Researcher: What surface does the binder cover on this bacterial VRR-NUC domain-containing protein?

The target, possibly one domain of the full protein, is: MARIPKHMNGGHDQVVKKLAGQLKQDGWQVKADLPNRKQPDPIGKKGRIPDIQATKLGRNKLIEVETPSTVNSHREQASTFRRSAAQKKNASFDLVLADDD

The starting minibinder is: QEVSVNFIYLSASGRAIVFVVRLRRSRGRASAVRRFIAPRDGNYDERFRAEAASRRVSERAVEILLDLFREFAEEELQ

Computed backbone of the complex, before any changes:
Amino acid sequence: MARIPKHMNGGHDQVVKKLAGQLKQDGWQVKADLPNRKQPDPIGKKGRIPDIQATKLGRNKLIEVETPSTVNSHREQASTFRRSAAQKKNASFDLVLADDD
Amino acid sequence: QEVSVNFIYLSASGRAIVFVVRLRRSRGRASAVRRFIAPRDGNYDERFRAEAASRRVSERAVEILLDLFREFAEEELQ
Repeated sequence: MARIPKHMNGGHDQVVKKLAGQLKQDGWQVKADLPNRKQPDPIGKKGRIPDIQATKLGRNKLIEVETPSTVNSHREQASTFRRSAAQKKNASFDLVLADDD
Repeated sequence: QEVSVNFIYLSASGRAIVFVVRLRRSRGRASAVRRFIAPRDGNYDERFRAEAASRRVSERAVEILLDLFREFAEEELQ
């Protein structure tokens, strides 16, 4: 039930919101793990939720936003999302490292 | 078979730098084909570090990105 906490202050969620908005502006259908947004689909046996899941004309994109302080504890999540994208033609995985300093 | 992975560094000021990485598996050997915005060469780590420094990516972020790249490349080699 509980997600692994990403000590979310405004930095992480602001980046997710900005990226989701940019994708939507570019014509993508976007799901984002943010309040009041349609949630992305769970991925893998552990049901992990990517920060952003977007589709456009058969293309699929998964985006995970990390900071230097969160990236190591989320290595398995990132690997899960990478592998999921690798199994699909026309899918990609973006890992965003947001510098929190 | 190729998988595109983008590592995106986002500075506190909002500057974004995209490192495009292509991971490929070939017969009997897995190989990572890397494509940066900067020129490719055979000394990947040294060239990556130089490009990141010229773009003012922090040393901490550089180590994290290289570590992630190594982990993902090793997974493709399996």

Modeller: It covers a target strand around Phe93 to Leu97, the neighbouring helix carrying Arg75, Arg82 and Arg83, and the acidic tail from Asp99 to Asp101. The binder's first strand pairs with that strand, and its second helix lies alongside. All structures and binding outcomes here are computational predictions from a model of the interface, not measurements.

Researcher: What happens with p.Val5His and p.Phe7Val in the binder?

Modeller: The variant ranks far worse, with no reliable pose. In the starting design, these first-strand residues rest against target Arg82 and Leu95, respectively. A polar ring at 5 and a smaller side chain at 7 plausibly weaken that packing, though their effects cannot be separated.

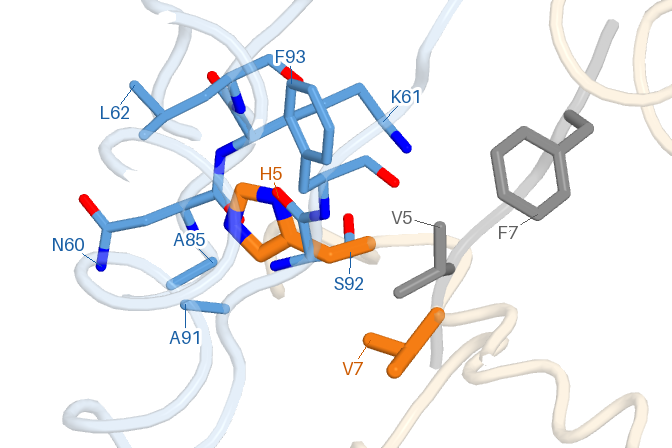
Substitutions p.Val5His and p.Phe7Val laid onto the earlier pose near target Leu62, Ala85 and Phe93, with old side chains gray, new ones orange and target residues blue. Throughout, dashed lines are the polar contacts of just the one model drawn; the description keeps to bonds found in a majority of the models.

Researcher: And p.Ile8Ala with p.Glu76Gln?

Modeller: The modelled interface deteriorates sharply, and the binder's placement becomes uncertain. Ile8 ordinarily touches target Asp94 and Val96 while its backbone pairs with Leu95 and Leu97. In the second helix, Glu76 forms a salt bridge to target Arg82. Alanine removes bulk and glutamine removes charge; either could matter.

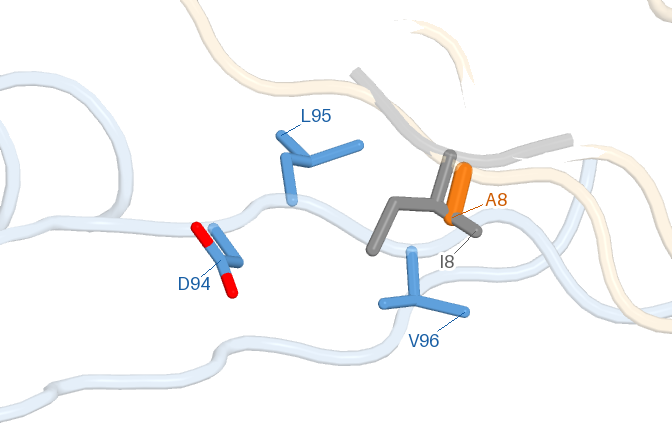
Substitution p.Ile8Ala beside target Asp94, Leu95 and Val96.

Researcher: How about p.Ile64Phe and p.Glu75His?

Modeller: By the model, this variant is much less likely to bind, and no convincing pose emerges. Both sites are in the second helix. Ile64 fits among target Pro68, Val71 and Leu97, where a ring may be too large. Glu75 engages target Ser79 and Arg82, and histidine lacks its negative charge.

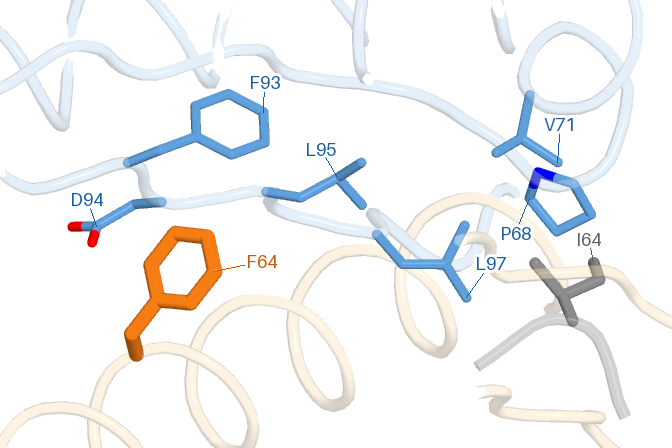
Substitution p.Ile64Phe laid onto the earlier pose near target Pro68, Val71 and Leu97.

Researcher: What about p.Glu71Asp with p.Glu75Phe?

Modeller: That ranks far worse too, without a dependable pose. The binder's Glu71 pairs with target Arg75, and aspartate keeps the charge but has less reach. Phenylalanine at 75 cannot form a salt bridge to target Arg82, so both charge pairs may suffer.

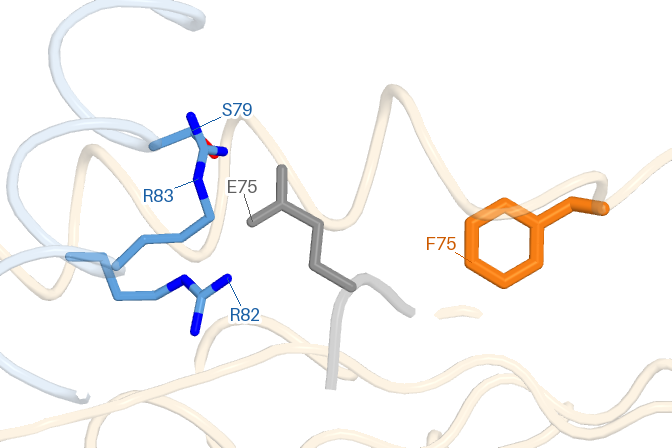
Substitution p.Glu75Phe laid onto the earlier pose near target Ser79, Arg82 and Arg83.

Researcher: How do p.Ile8Tyr and p.Arg60Gln fare?

Modeller: They rank far below the starting design, with no trustworthy placement. Tyrosine may crowd the paired strands, while glutamine shortens a helix side chain that leans on target Pro68. Both a smaller and a larger residue at 8 now accompany a lost pose, though neither comes alone.

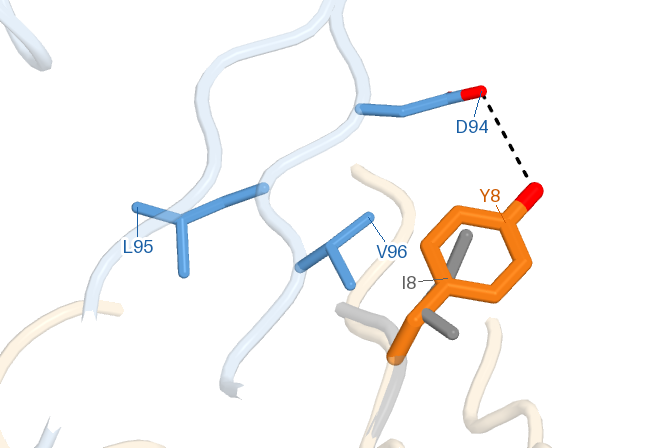
Substitution p.Ile8Tyr beside target Asp94, Leu95 and Val96.

Researcher: And p.Phe7Trp with p.Glu71Ile?

Modeller: The modelled interface deteriorates greatly, leaving the pose unresolved. Tryptophan needs more room than Phe7 beside target Leu95, and isoleucine cannot offer target Arg75 a negative charge. Either might be responsible.

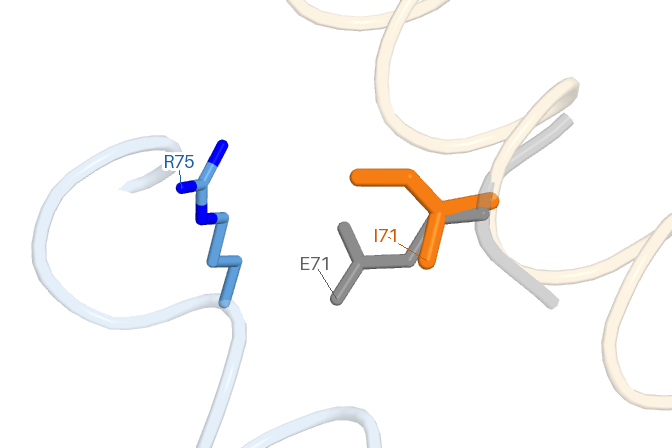
Substitution p.Glu71Ile beside target Arg75.

Researcher: What does p.Leu10Ile do?

Modeller: The variant ranks better and becomes the current lead. This first-strand residue keeps its backbone hydrogen bonds to target Leu97 and Asp99, while its side chain shifts from Val15 and Ala98 to Met8 and Val96. Isoleucine branches close to the backbone and favors strands, so it may steady the pairing while remaining hydrophobic.

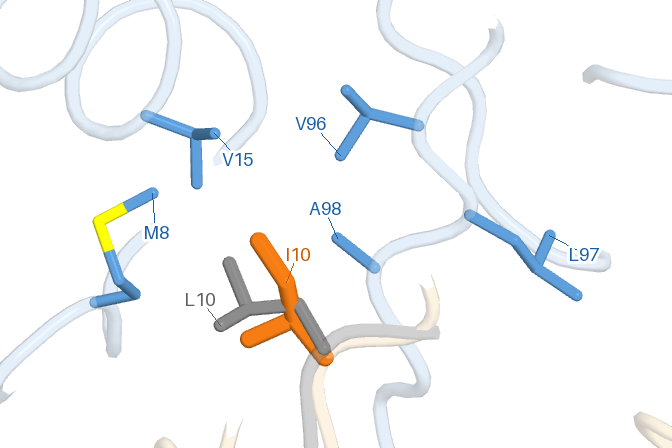
Substitution p.Leu10Ile among target Met8, Val15, Val96, Leu97 and Ala98.

Researcher: What if p.Glu75Arg is added to that?

Modeller: It is less likely to bind, by the model, than the current lead. The hydrogen bond to target Ser79 survives, but salt bridges to Arg82 and Arg83 give way to positive charges side by side. With no other substitution present, this is good evidence that the site prefers an acid.

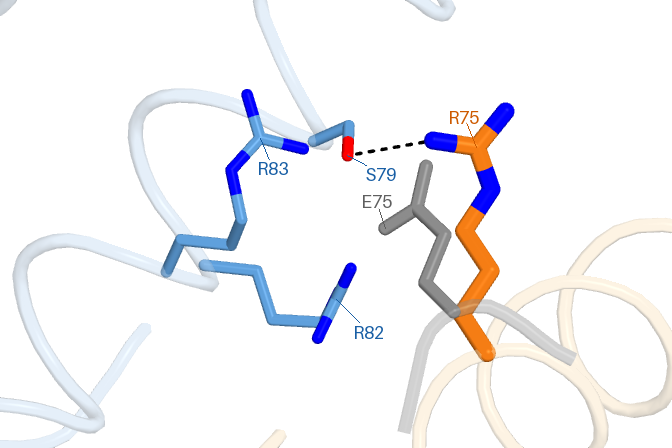
Substitution p.Glu75Arg near target Ser79, Arg82 and Arg83.

Researcher: How about p.Ala12Pro and p.Ala16Gln?

Modeller: The modelled interface improves, and both are carried forward. In the loop after the first strand, Ala12 touches target Asp101; proline reaches Asp99 as well and may stiffen the loop. In the second strand, position 16 trades contact with target Ile4 for a hydrogen bond to Gln22. Either could supply the gain, which comes despite binder Glu75 losing its bridge to Arg83.

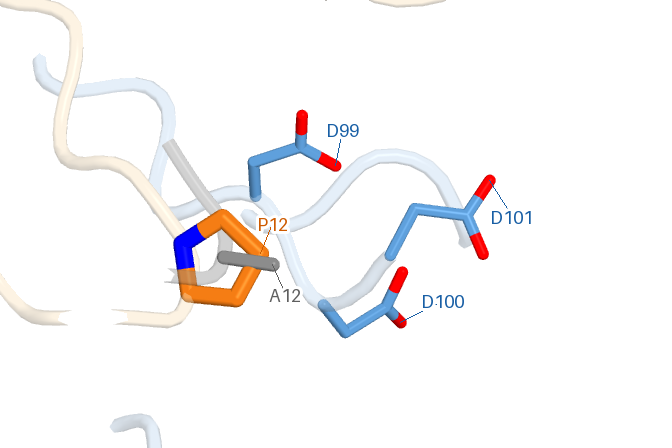
Substitution p.Ala12Pro beside target Asp99, Asp100 and Asp101.

Researcher: And p.Ser58Thr?

Modeller: The ranking is essentially unchanged, so the current lead keeps serine. Both residues hydrogen-bond to target Asp99 from the loop before the second helix. The hydroxyl is preserved, and the extra methyl seems to add little.

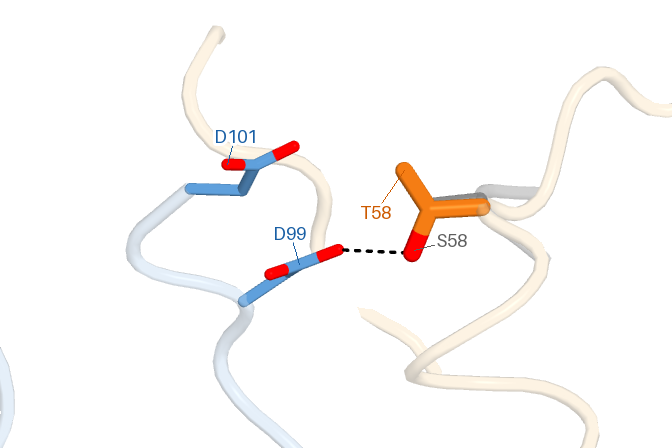
Substitution p.Ser58Thr near target Asp99 and Asp101.

Researcher: What about p.Ala61Asp together with p.Glu75Arg?

Modeller: This variant ranks far worse and has no credible pose. Ala61, in the second helix, only grazes target Leu97 and Asp99, so aspartate would put a negative charge near a hydrophobic residue and another acid. That may compound the repulsion seen with arginine at 75, although the lead has changed since that comparison.

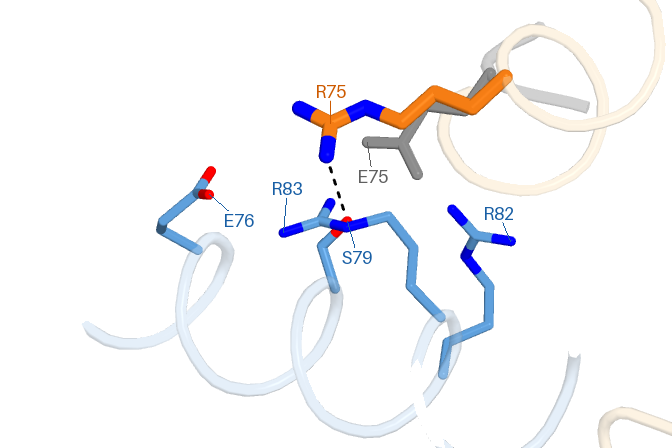
Substitution p.Glu75Arg near target Glu76, Ser79, Arg82 and Arg83.

Researcher: How do p.Pro39Gly and p.Leu65Phe compare?

Modeller: By the model, the variant is more likely to bind, and it takes over as the current lead. Position 39, in the third strand, has no lasting target contact either way. In the second helix, Phe65 meets target Leu97 as leucine does, perhaps filling the space better. Along that helix, Asp67 gains a backbone hydrogen bond to target Arg75, Phe72 contacts Ser79, and Glu75 recovers Arg83. Glycine could also help through the binder's fold, so the credit belongs to the pair.

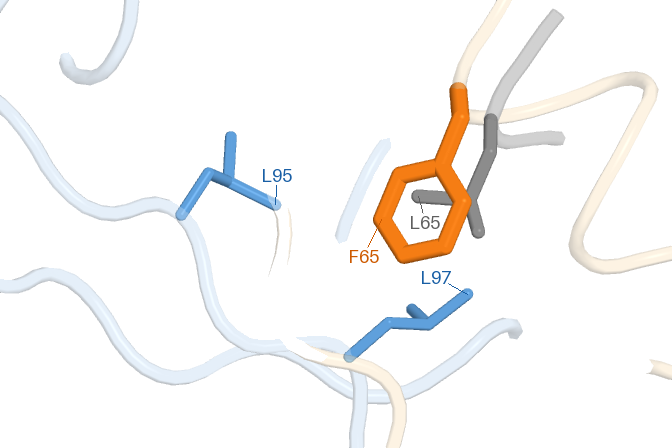
Substitution p.Leu65Phe beside target Leu95 and Leu97.

Researcher: And p.Tyr9Phe with p.Glu71Asp?

Modeller: The modelled interface deteriorates markedly. On the first strand, Phe9 still lies against target Asp99 but lacks tyrosine's hydrogen bond to it. Asp71 retains the salt bridge to target Arg75, although binder Asp67 loses its backbone bond there. A new contact between binder Ile10 and target Ala98 does not compensate. The missing hydroxyl is a plausible cause, but the shorter acid may contribute.

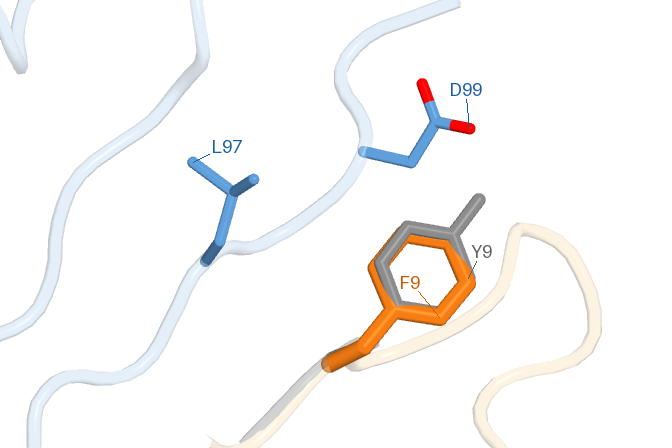
Substitution p.Tyr9Phe near target Leu97 and Asp99.

Researcher: What happens with p.Pro12Arg and p.Phe65Ile?

Modeller: They rank far below the current lead. Arginine might seem suited to the target's acidic tail, yet it only brushes it, losing proline's close fit. Ile65 still touches target Leu97, but binder Asp67 loses its backbone bond and Glu76 its packing against target Arg82, while Val3 gains target Ala86. A looser loop or a shifted helix could explain the drop.

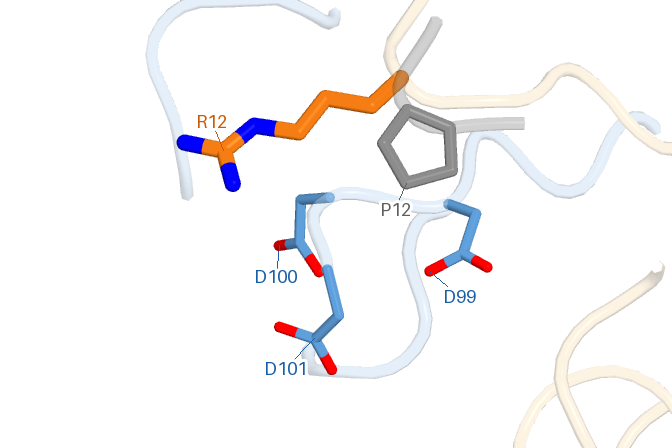
Substitution p.Pro12Arg beside target Asp99, Asp100 and Asp101.

Researcher: How about p.Ala61Leu and p.Glu71Arg?

Modeller: Binding is much less likely, by the model. Leu61 makes fuller contact with target Leu97, but Arg71 replaces a salt bridge with a like charge against target Arg75. The binder also loses Ser58's hydrogen bond to Asp99 and Asp67's backbone bond. Repulsion is a reasonable explanation, though leucine may also nudge the helix away.

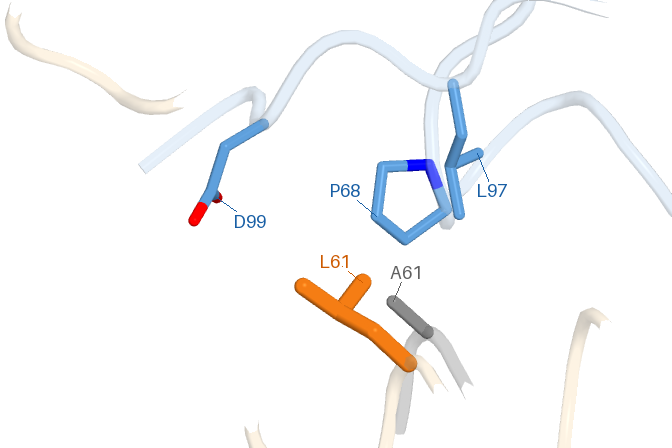
Substitution p.Ala61Leu near target Pro68, Leu97 and Asp99.

Researcher: And p.Glu71Ser with p.Phe72Val?

Modeller: The variant ranks worse. Serine hardly reaches target Arg75, and binder Asp67 again loses its backbone bond. Phe72 spans target Ala78, Ser79, Arg82 and Phe93, whereas valine keeps only Arg82. New contacts, binder Pro12 with target Asp100 and the Gly14 backbone with target Lys18, apparently cannot offset those losses along the helix.

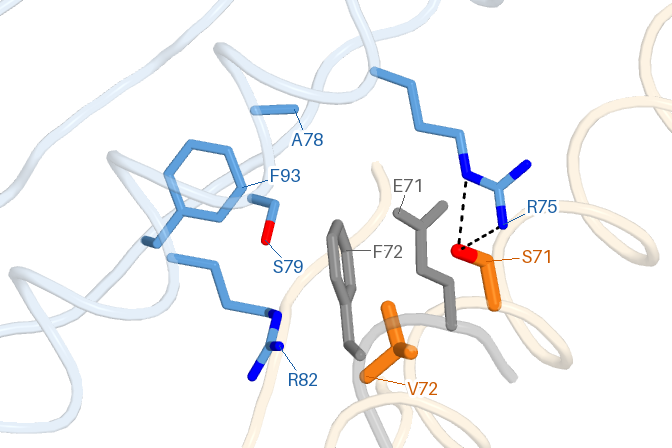
Substitutions p.Phe72Val and p.Glu71Ser near target Arg75, Ala78, Ser79, Arg82 and Phe93.

Researcher: What about p.Pro12Asn and p.Phe65Tyr?

Modeller: The modelled interface deteriorates steeply. Asn12 adds hydrogen bonds to target Asp101 but leaves Asp99, and Tyr65 adds one to the backbone of target Leu97. Binder Asp67 loses its backbone bond. These contacts do not readily explain so large a fall; a more flexible loop or the cost of burying a hydroxyl might.

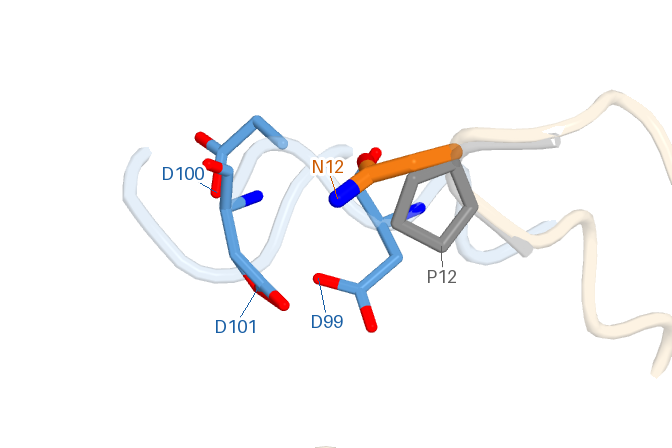
Substitution p.Pro12Asn beside target Asp99, Asp100 and Asp101.

Researcher: Which design ranks best overall?

Modeller: The one carrying p.Leu10Ile, p.Ala12Pro, p.Ala16Gln, p.Pro39Gly and p.Leu65Phe. It ranks far better than the start and has a confidently predicted interface, though whether it really binds is unknown.

Its sequence is: QEVSVNFIYISPSGRQIVFVVRLRRSRGRASAVRRFIAGRDGNYDERFRAEAASRRVSERAVEIFLDLFREFAEEELQ

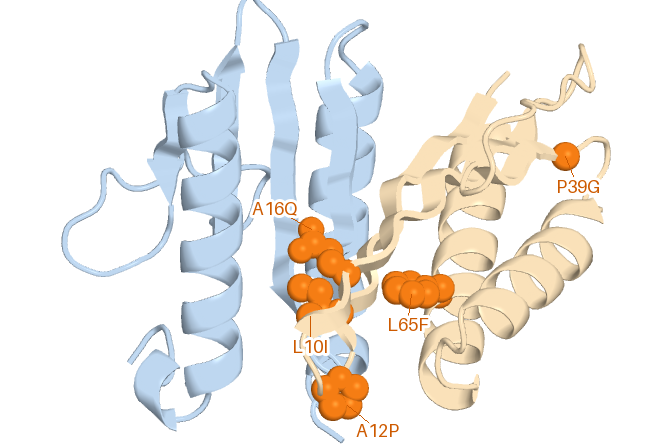
The whole final complex, with the target pale blue, the binder pale orange and side chains that differ from the start as orange spheres.

Researcher: So what does this target want from a binder?

Modeller: The predictions favor a strand whose positions 6, 8 and 10 pair with the target's backbone from Phe93 to Asp99, with isoleucine at 8 and 10 and Phe7 against target Leu95. On the binder's helix, they favor hydrophobic Ile64, Phe65, Leu68 and Phe72 covering the target from Pro68 and Leu97 across to Phe93.

Around that core, they favor acids at binder positions 67 and 71 facing target Arg75, and at 75 and 76 facing Arg82, with 75 also reaching Arg83. The acidic tail is met by binder Tyr9 and Ser58 through their hydroxyls, Pro12 through packing, and Arg60 through salt bridges.

The predictions argue against positive charges facing the target's arginines, most clearly at binder position 75. More tentatively, because those substitutions come in pairs, they discourage resizing positions 7, 8, 64 and 72, replacing Ala61 or Glu71, dropping Tyr9's hydroxyl, or putting polar residues at 12 and 65.